# Interface changes in an antibody Fv designed against a family 25 carbohydrate-binding module

The target is a family 25 carbohydrate-binding module from Bacillota, possibly one domain of a larger protein. Its site combines a helical segment, a strand and nearby loops.

Target sequence: MYNLHPGFSISPVPGRAGETVKIRYHGLLSGAGADQVFLHTGYGTASWQNIYDHRMNKAGNEWEKSIEIERDGQFNFCFKDSADNWDNNNGMNWSYTIKR

Starting Fv: VH: QVQLVQSGAEVKKPGSSVKVSCKASGYTFTNTLVHWVRQAPGQGLEWIGVIYPASDSTAYNQKFKGRATITADKSTSTAYMELSSLRSEDTAVYYCARQGSYNSKYAYYFDVWGQGTLVTVSS VL: QIQLTQSPSSLSASVGDRVTITCSASSSVKYIYWYQQKPGKAPKAWIYKTSNLLSGVPSRFSGSGSGTDYTLTISSLQPEDFATYYCQQTATPERTFGGGTKVEIK

Co-folded model of the target and the binder:
Amino acid sequence: MYNLHPGFSISPVPGRAGETVKIRYHGLLSGAGADQVFLHTGYGTASWQNIYDHRMNKAGNEWEKSIEIERDGQFNFCFKDSADNWDNNNGMNWSYTIKR
Amino acid sequence: QVQLVQSGAEVKKPGSSVKVSCKASGYTFTNTLVHWVRQAPGQGLEWIGVIYPASDSTAYNQKFKGRATITADKSTSTAYMELSSLRSEDTAVYYCARQGSYNSKYAYYFDVWGQGTLVTVSS
Amino acid sequence: QIQLTQSPSSLSASVGDRVTITCSASSSVKYIYWYQQKPGKAPKAWIYKTSNLLSGVPSRFSGSGSGTDYTLTISSLQPEDFATYYCQQTATPERTFGGGTKVEIK
């Protein structure tokens, strides 16, 4: 229940550094007809570190990507397309607290 | 022919709610976004929110935080916008609009609009 | 939320005049979209991705700009161009419109 979001899923729910998680995206950029969706990730609370755009793979009507959680602390993510349109939770993004 | 047909005009009292429907035809309802926009008499366009019917993903204008709810019924190809705690300043024409060019790269304009639904909130 | 300021809010012009409408964004955006609206009707998409005319839009219309400053220009105003024009940003799902520019006959 707590980990459900209508536009994406993450499995497993990340808890520790070194875990691999799979993110499936089916949100507003997909509905807008984006030709490519990127998973935008970073770490930290005040400013993001290790910012990276993970190119997602199209799987039917969804986009998917598996990533390794690189470090402890706050893991942050959102989504963008190739034209710099964002799906970022009205600027708040999504986050999980990661333990070592 | 792509078409969005909205429910009829409504007269409401302050403090009540209104739910406007938008029935889509002529395209696959789950393939793209439906937006809601309002226009008060003599005023400009104000975006309310959006839904992707396939996933029920939504986003809202913060001005309507907690008052607007946008839903979709895939079985009837109908989107709904409900606005609660109505005030006189909510008097407006409410439009639904399809985001166009589902398969077109980066053409995120509203290509088909409903006919509009006048909601009058009388004090 | 990205705010869009259109200028002027209204203008009066004669057939044949060159008309320029501006749209300023509160922060940088990649594209601006324009809509035309006539009284009593829903808006119509007019220009997409800043400068691309939709099908059926006369070539006297043009759009330009980048960053925060964008324009819609009508090179030689025609009677059918009297309408209100709105700019829109799409950088996030939370869309915003400019306040509109009403173009009236002098």
């Amino acid at each position: 229940m707590y980990n459900l979001h209508p536009g994406f899923s993450i499995s497993p729910v990340p808890g520790r550094a070194g875990e691999t998680v799979k993110i499936r995206y089916h949100g507003l950029l997909s509905g807008a007809g984006a030709d490519q969706v990127f998973l935008h990730t970073g770490y930290g609370t005040a400013s993001w570190q290790n910012i990276y755009d993970h190119r997602m793979n199209k799987a039917g009507n969804e986009w998917e990507k598996s990533i390794e959680i690189e470090r402890d602390g706050q893991f942050n993510f959102c989504f963008k397309d190739s034209a710099d349109n964002w799906d970022n939770n009205n600027g708040m993004n999504w986050s999980y607290t990661i333990k070592r | 022919q792509v078409q969005l047909v909205q429910s009829g005009a409504e007269v409401k009292k302050p403090g009540s709610s209104v739910k406007v429907s938008c029935k889509a035809s002529g395209y696959t309802f789950t393939n793209t976004l439906v937006h809601w926009v309002r226009q008060a008499p003599g005023q400009g366009l104000e975006w309310i929110g959006v839904i992707y019917p396939a996933s029920d993903s939504t986003a809202y204008n913060q001005k309507f935080k907690g008052r607007a709810t946008i839903t979709a019924d895939k079985s009837t190809s109908t989107a709904y916008m409900e606005l609660s705690s109505l005030r006189s300043e909510d008097t407006a024409v409410y439009y639904c609009a399809r985001q166009g060019s589902y398969n077109s790269k980066y053409a995120y304009y509203f290509d088909v609009w409903g006919q509009g639904t006048l909601v009058t909130v009388s004090s | 939320q990205i705010q869009l300021t259109q200028s002027p809010s209204s203008l009066s012009a004669s057939v044949g005049d060159r008309v320029t409408i501006t749209c300023s964004a509160s922060s940088s955006v990649k594209y601006i979209y324009w809509y035309q609206q006539k009284p009593g009707k829903a808006p119509k998409a007019w220009i997409y991705k800043t400068s691309n005319l939709l099908s059926g839009v006369p070539s006297r219309f043009s759009g330009s700009g980048s960053g925060t400053d964008y324009t819609l220009t009508i090179s030689s105003l025609q009677p059918e161009d009297f309408a209100t024009y709105y700019c829109q940003q799409t950088a996030t799902p939370e869309r915003t419109f400019g306040g509109g520019t009403k173009v009236e006959i002098k």

The helical segment spans L28 to A32 and the strand D84 to D87, with G7, H26, G27 and N90 in the loops. Target residues have no prefix, while H: and L: mark the antibody's heavy and light chains, each numbered sequentially. All structures and binding effects here are computed predictions, not experimental measurements. Each variant is compared with the baseline, the best design so far.

## 1. H:Y106->K and L:P93->V

In CDR-H3, H:Y106 hydrogen-bonds to D35 and S82 and rests against D35 and A83. In CDR-L3, L:P93 contacts L28 and D87. Predicted affinity rises, and both changes enter the baseline.

L:V93 keeps the proline's contacts and adds a backbone hydrogen bond with W86, while H:K106 only grazes D35. L:E94 gains a bond to the N90 backbone, and contacts made by H:T32, H:Q99 and L:K30 fade. Valine has the backbone NH that proline lacks, a plausible source of the gain, although the two changes are not separated.

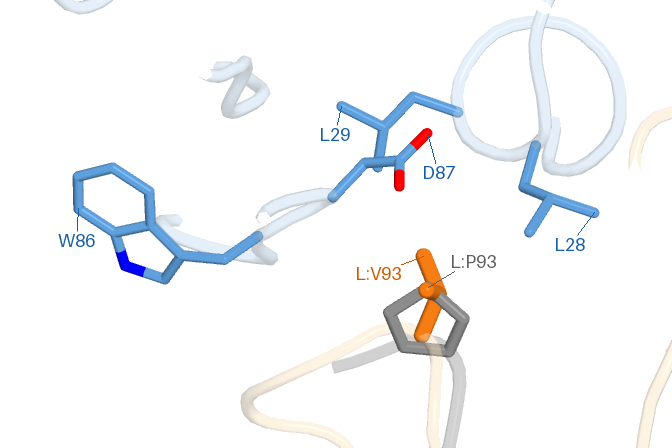
L:P93->V beside L28, L29, W86 and D87, with the old side chain gray, the new one orange and target residues blue. Only one of the repeated predictions is pictured each time, with dashes for its possible hydrogen bonds; the description keeps to bonds found in a majority of the models.

## 2. H:Y108->L

H:Y108 in CDR-H3 lies against A32 and N85 and hydrogen-bonds to D81 and N85. With leucine, predicted affinity rises, and the change is carried forward.

H:L108 loses those bonds and only brushes A32 and N85, so the contacts do not explain the gain. A smaller, uncharged side chain may let the surrounding loops settle more easily.

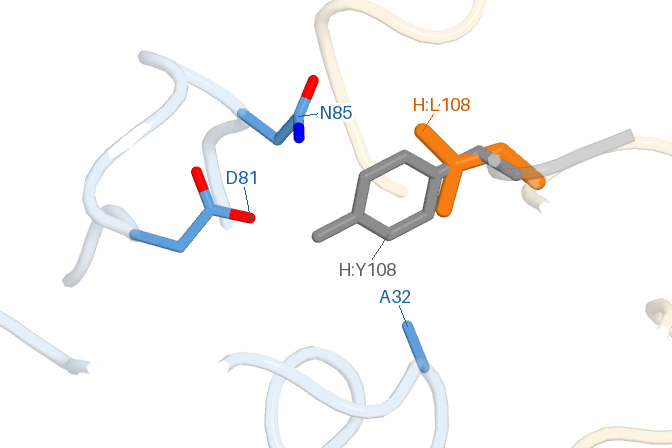
H:Y108->L with target residues A32, D81 and N85.

## 3. H:L33->V and H:Q99->W

H:L33 in CDR-H1 covers L28, G31 and A32 on the helix, and H:Q99 in CDR-H3 just reaches A32. Predicted affinity falls sharply, and the baseline stands.

The variant cannot be placed reliably on the target. Valine may be too short to cover the helix, or tryptophan too large to fit beside it.

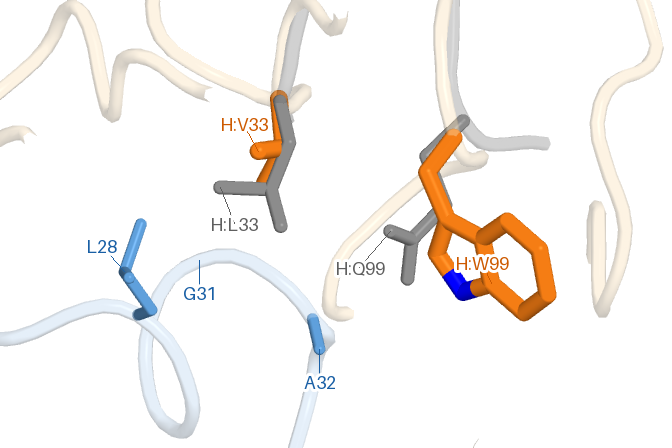
H:L33->V and H:Q99->W overlaid on the baseline pose, near L28, G31 and A32.

## 4. H:K106->Y and L:K30->T

H:K106 has no persistent target contact, and L:K30 in CDR-L1 grazes A83. Predicted affinity falls steeply, so neither change is kept.

The Fv adopts a different pose, in which neither new residue holds a contact. Removing two lysines might weaken long-range attraction to acidic residues such as D35 and D84, but direct contacts offer no explanation.

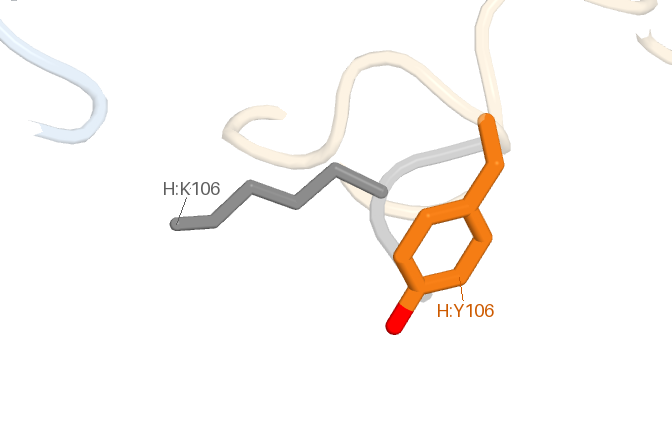
H:K106->Y with the baseline overlaid on the variant's pose and no target residue near enough to draw.

## 5. H:L108->D

H:L108 lightly touches A32 and N85. Aspartate makes predicted affinity fall sharply, and leucine stays.

The pose changes, leaving H:D108 in marginal contact with A32 and G33. A carboxylate is probably costly to bury here and may be repelled by D81, which the original tyrosine reached.

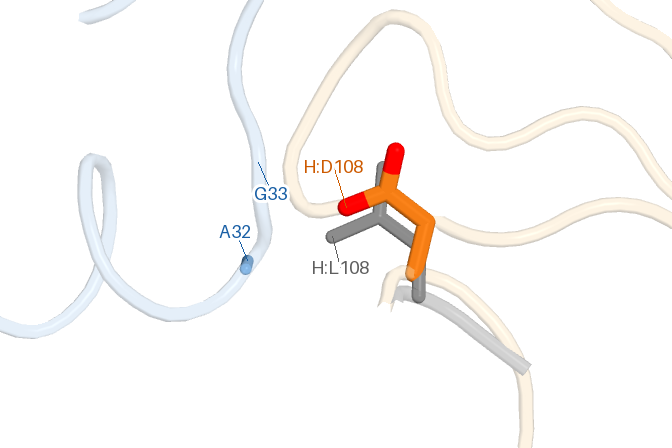
H:L108->D near A32 and G33, with the baseline overlaid on the variant's pose.

## 6. H:T32->Q and L:E94->L

H:T32 in CDR-H1 grazes G31, while L:E94 in CDR-L3 rests on N90 and hydrogen-bonds to its backbone. Predicted affinity falls by a large margin, and the pair is dropped.

H:Q32 remains peripheral. L:L94 still meets N90 but without the bond, and L:T92 gains contact with W86. Losing a polar partner for the N90 loop is a likely cause, though the heavy-chain change may contribute.

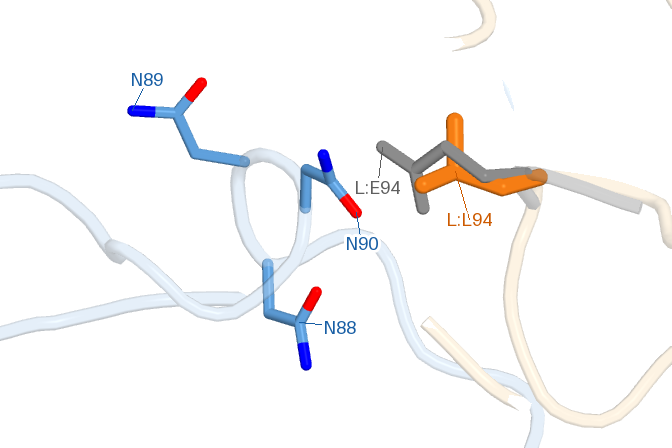
L:E94->L beside N88, N89 and N90.

## 7. H:A59->R and L:E94->R

H:A59 in CDR-H2 just reaches L28, and L:E94 holds the N90 backbone. Predicted affinity falls far below the baseline, which is retained.

H:R59 contacts L28 and N90 and hydrogen-bonds to the latter, and H:Y52 gains contact with G27. However, L:R94 scarcely meets N90, and L:A91 loses its backbone bond with W86. Two arginines near one loop may crowd and repel each other, pulling CDR-L3 from the strand.

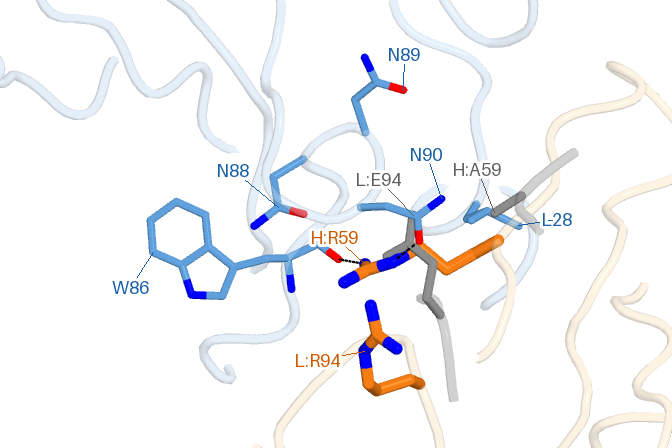
H:A59->R and L:E94->R with L28, W86, N88, N89 and N90.

## 8. H:Y52->F and H:L108->S

H:Y52 in CDR-H2 lies across H26, S30 and G31, and H:L108 brushes A32 and N85. Predicted affinity is essentially unchanged, so the baseline stays.

H:F52 keeps the same contacts, suggesting that the ring matters more than the hydroxyl. H:S108 only grazes N85. Unless the changes offset each other, that position accepts a small neutral residue.

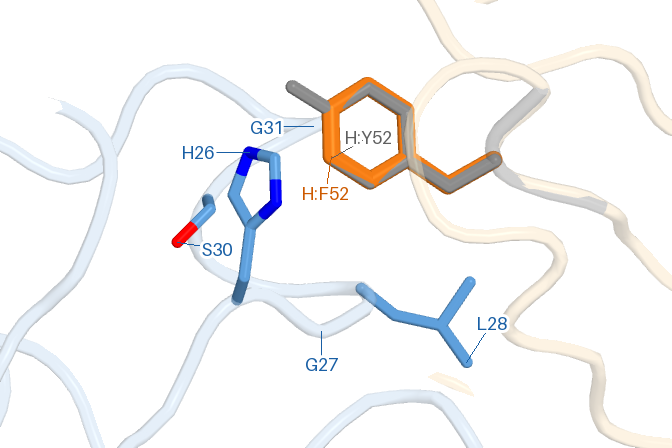
H:Y52->F with H26, G27, L28, S30 and G31.

## 9. H:S55->L and L:V93->P

H:S55 in CDR-H2 touches H26 and hydrogen-bonds to its backbone. L:V93 contacts L28 and D87 and pairs with the W86 backbone. There is a large fall in predicted affinity, and both changes are discarded.

No reliable pose emerges. Leucine lacks the serine hydroxyl and proline lacks the backbone NH, so each chain may lose an anchoring bond.

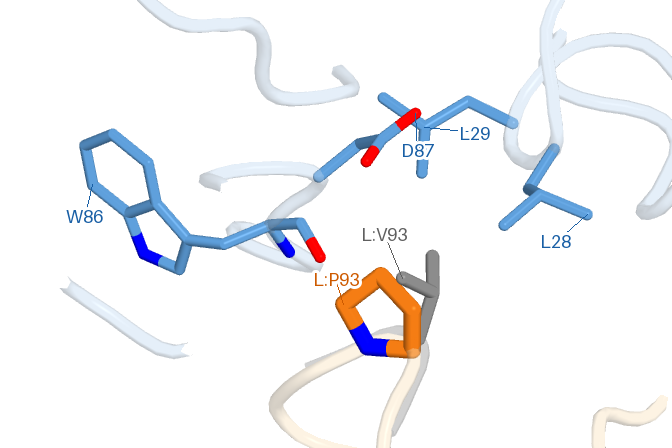
L:V93->P overlaid on the baseline pose, beside L28, L29, W86 and D87.

## 10. H:L108->Y and L:V93->P

Both changes restore starting residues. H:L108 skims A32 and N85, while L:V93 meets L28 and D87 and bonds to W86. Predicted affinity falls steeply, leaving the baseline in place.

H:Y108 recovers its packing and its bonds to D81 and N85, and L:K30 forms a salt bridge with D84. L:P93 still meets L28 and D87 but loses the W86 bond. That loss and the tyrosine's bulk may together outweigh the added polar contacts.

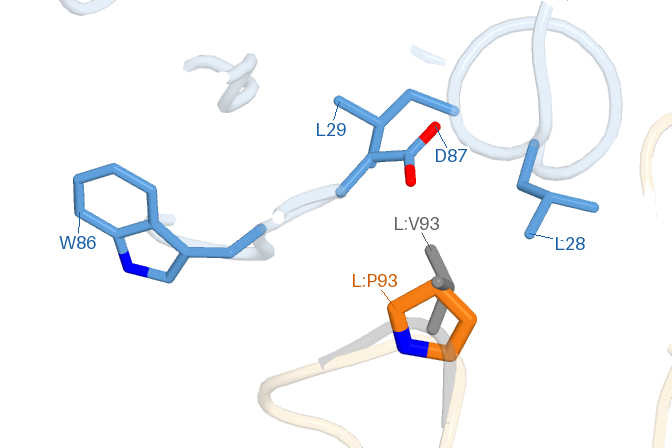
L:V93->P with L28, L29, W86 and D87.

## 11. H:L108->K

H:L108 sits at the edge of A32 and N85. With lysine, predicted affinity falls, and the change is not adopted.

H:K108 lies against N85, while H:Y102 gains contact with A34 and a backbone bond with A32. Since aspartate also fares worse than leucine, the cost of partly burying either charge is a reasonable inference.

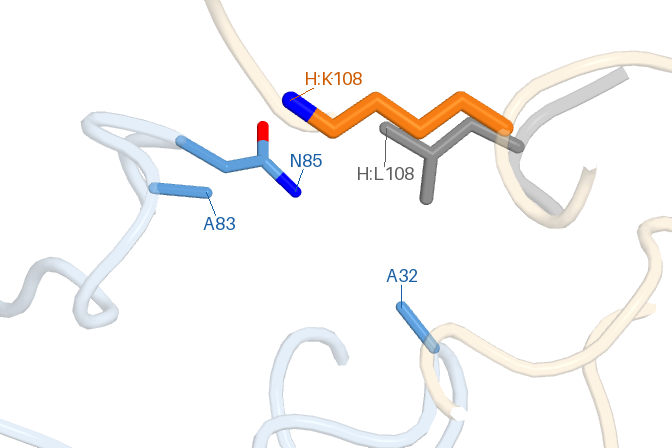
H:L108->K near A32, A83 and N85.

## 12. L:A91->G

L:A91 in CDR-L3 shares a backbone hydrogen bond with W86. Predicted affinity holds about level, and the baseline keeps alanine.

L:G91 makes the same bond. The interaction uses only main-chain atoms, which probably explains why the methyl group is dispensable.

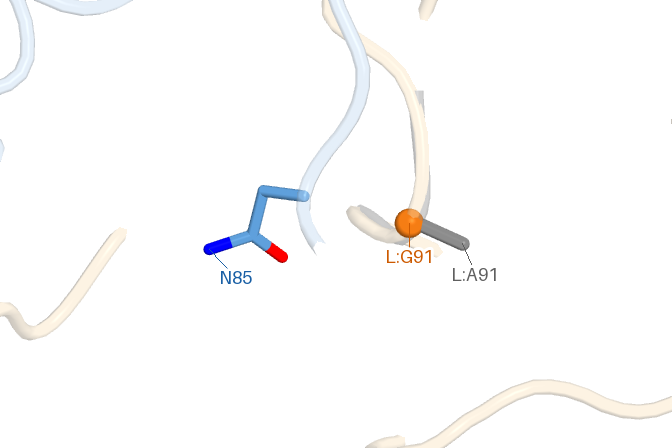
L:A91->G beside N85.

## 13. H:L33->T and H:S57->L

H:L33 covers L28, G31 and A32. H:S57 in CDR-H2 contacts G27 and L28 and hydrogen-bonds to the G7 backbone. Predicted affinity falls sharply, and neither change is retained.

H:T33 keeps only G31. H:L57 meets G7, H26 and G27 without the bond, and H:S55 loses its hold on H26. H:Q99 now packs against and bonds to A32, and L:V93 reaches L29. Reduced helix coverage and disruption of the serine bonds are both plausible causes.

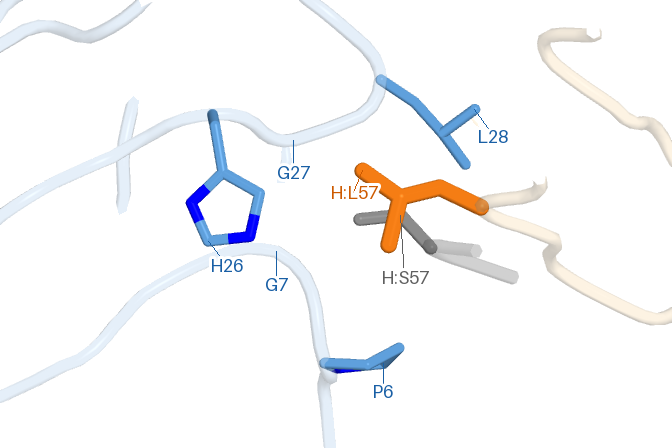
H:S57->L with P6, G7, H26, G27 and L28.

## 14. H:Y52->L and L:A91->D

H:Y52 spans H26, S30 and G31, and L:A91 pairs with the W86 backbone. The baseline is kept, as predicted affinity falls by a wide margin.

The pose shifts. H:L52 retains only G31, while L:D91 preserves the backbone bond. Leucine probably cannot replace the ring's flat surface, and aspartate may be unwelcome beside a strand bearing D84 and D87.

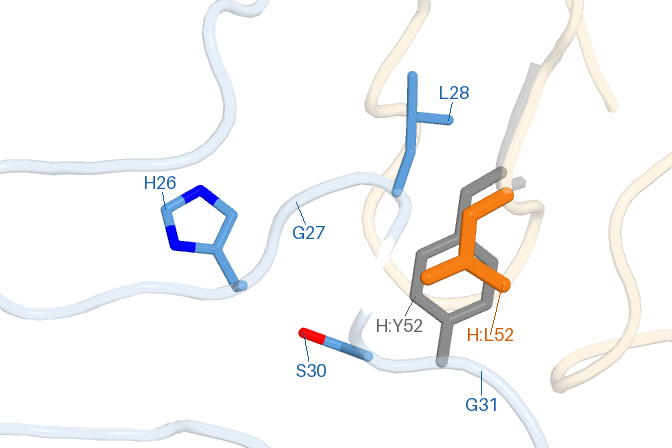
H:Y52->L with H26, G27, L28, S30 and G31.

## 15. H:Y52->T and L:A91->M

The H:Y52 ring rests on H26, S30 and G31, and L:A91 bonds to W86. Predicted affinity falls steeply, and the pair is set aside.

H:T52 contacts L28 instead, and H:S57 loses its packing there, while L:M91 keeps the backbone bond. New contacts link H:T58 to the backbone of target H5, H:Y60 to Y2 and H:Y102 to A32. CDR-H2 seems to rearrange without its ring, although methionine's bulk may also matter.

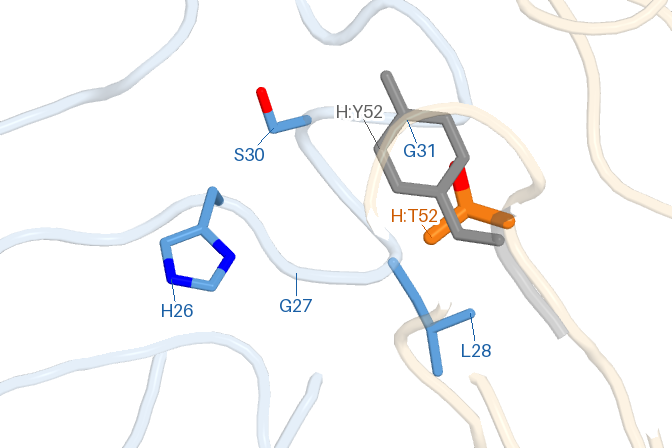
H:Y52->T beside H26, G27, L28, S30 and G31.

## 16. H:T58->V and L:T90->L

H:T58 in CDR-H2 grazes L28, and L:T90 in CDR-L3 grazes N85. Predicted affinity falls, so both threonines stay.

The new residues make the same faint contacts, which leaves the result unexplained. The threonines may help shape their own loops.

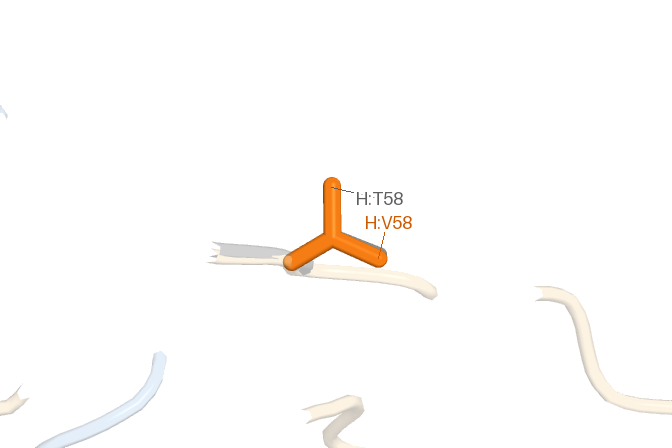
H:T58->V, with no target residue near enough to draw.

## The best design and what the target favors

The best design is variant 2, which carries H:Y106->K, H:Y108->L and L:P93->V. Its predicted affinity is far above that of the starting Fv, and its interface is modelled with confidence.

Final Fv: VH: QVQLVQSGAEVKKPGSSVKVSCKASGYTFTNTLVHWVRQAPGQGLEWIGVIYPASDSTAYNQKFKGRATITADKSTSTAYMELSSLRSEDTAVYYCARQGSYNSKKALYFDVWGQGTLVTVSS VL: QIQLTQSPSSLSASVGDRVTITCSASSSVKYIYWYQQKPGKAPKAWIYKTSNLLSGVPSRFSGSGSGTDYTLTISSLQPEDFATYYCQQTATVERTFGGGTKVEIK

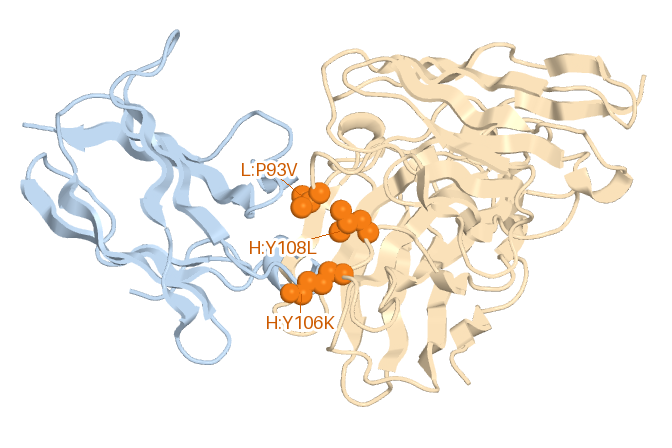
The whole final complex, with the target pale blue, the binder pale orange and side chains that differ from the start as orange spheres.

The predictions favor a binder that holds the helix with its heavy chain and the strand with CDR-L3. Around the helix, this means leucine at H:33, valine at H:50 against L28, and an aromatic ring at H:52. Serines at H:55 and H:57 supply small polar groups for the H26 and G7 backbones.

Along the strand, the favored arrangement bonds the backbones of L:91 and L:93 to W86. Alanine or glycine suits L:91, and valine at L:93 offers both a backbone NH and packing against L28. Glutamate at L:94 holds N90. At the interface margin, the predictions favor a modest, uncharged residue at H:108 and keeping the lysines at H:106 and L:30.

They disfavor charge at H:108, proline at L:93, shorter residues at H:33, loss of the H:52 ring, bulky replacements for the serines, and leucine or arginine at L:94. Apart from H:108, these cautions rest on paired changes, so each position's share is uncertain. Added contacts alone do not reliably raise predicted affinity.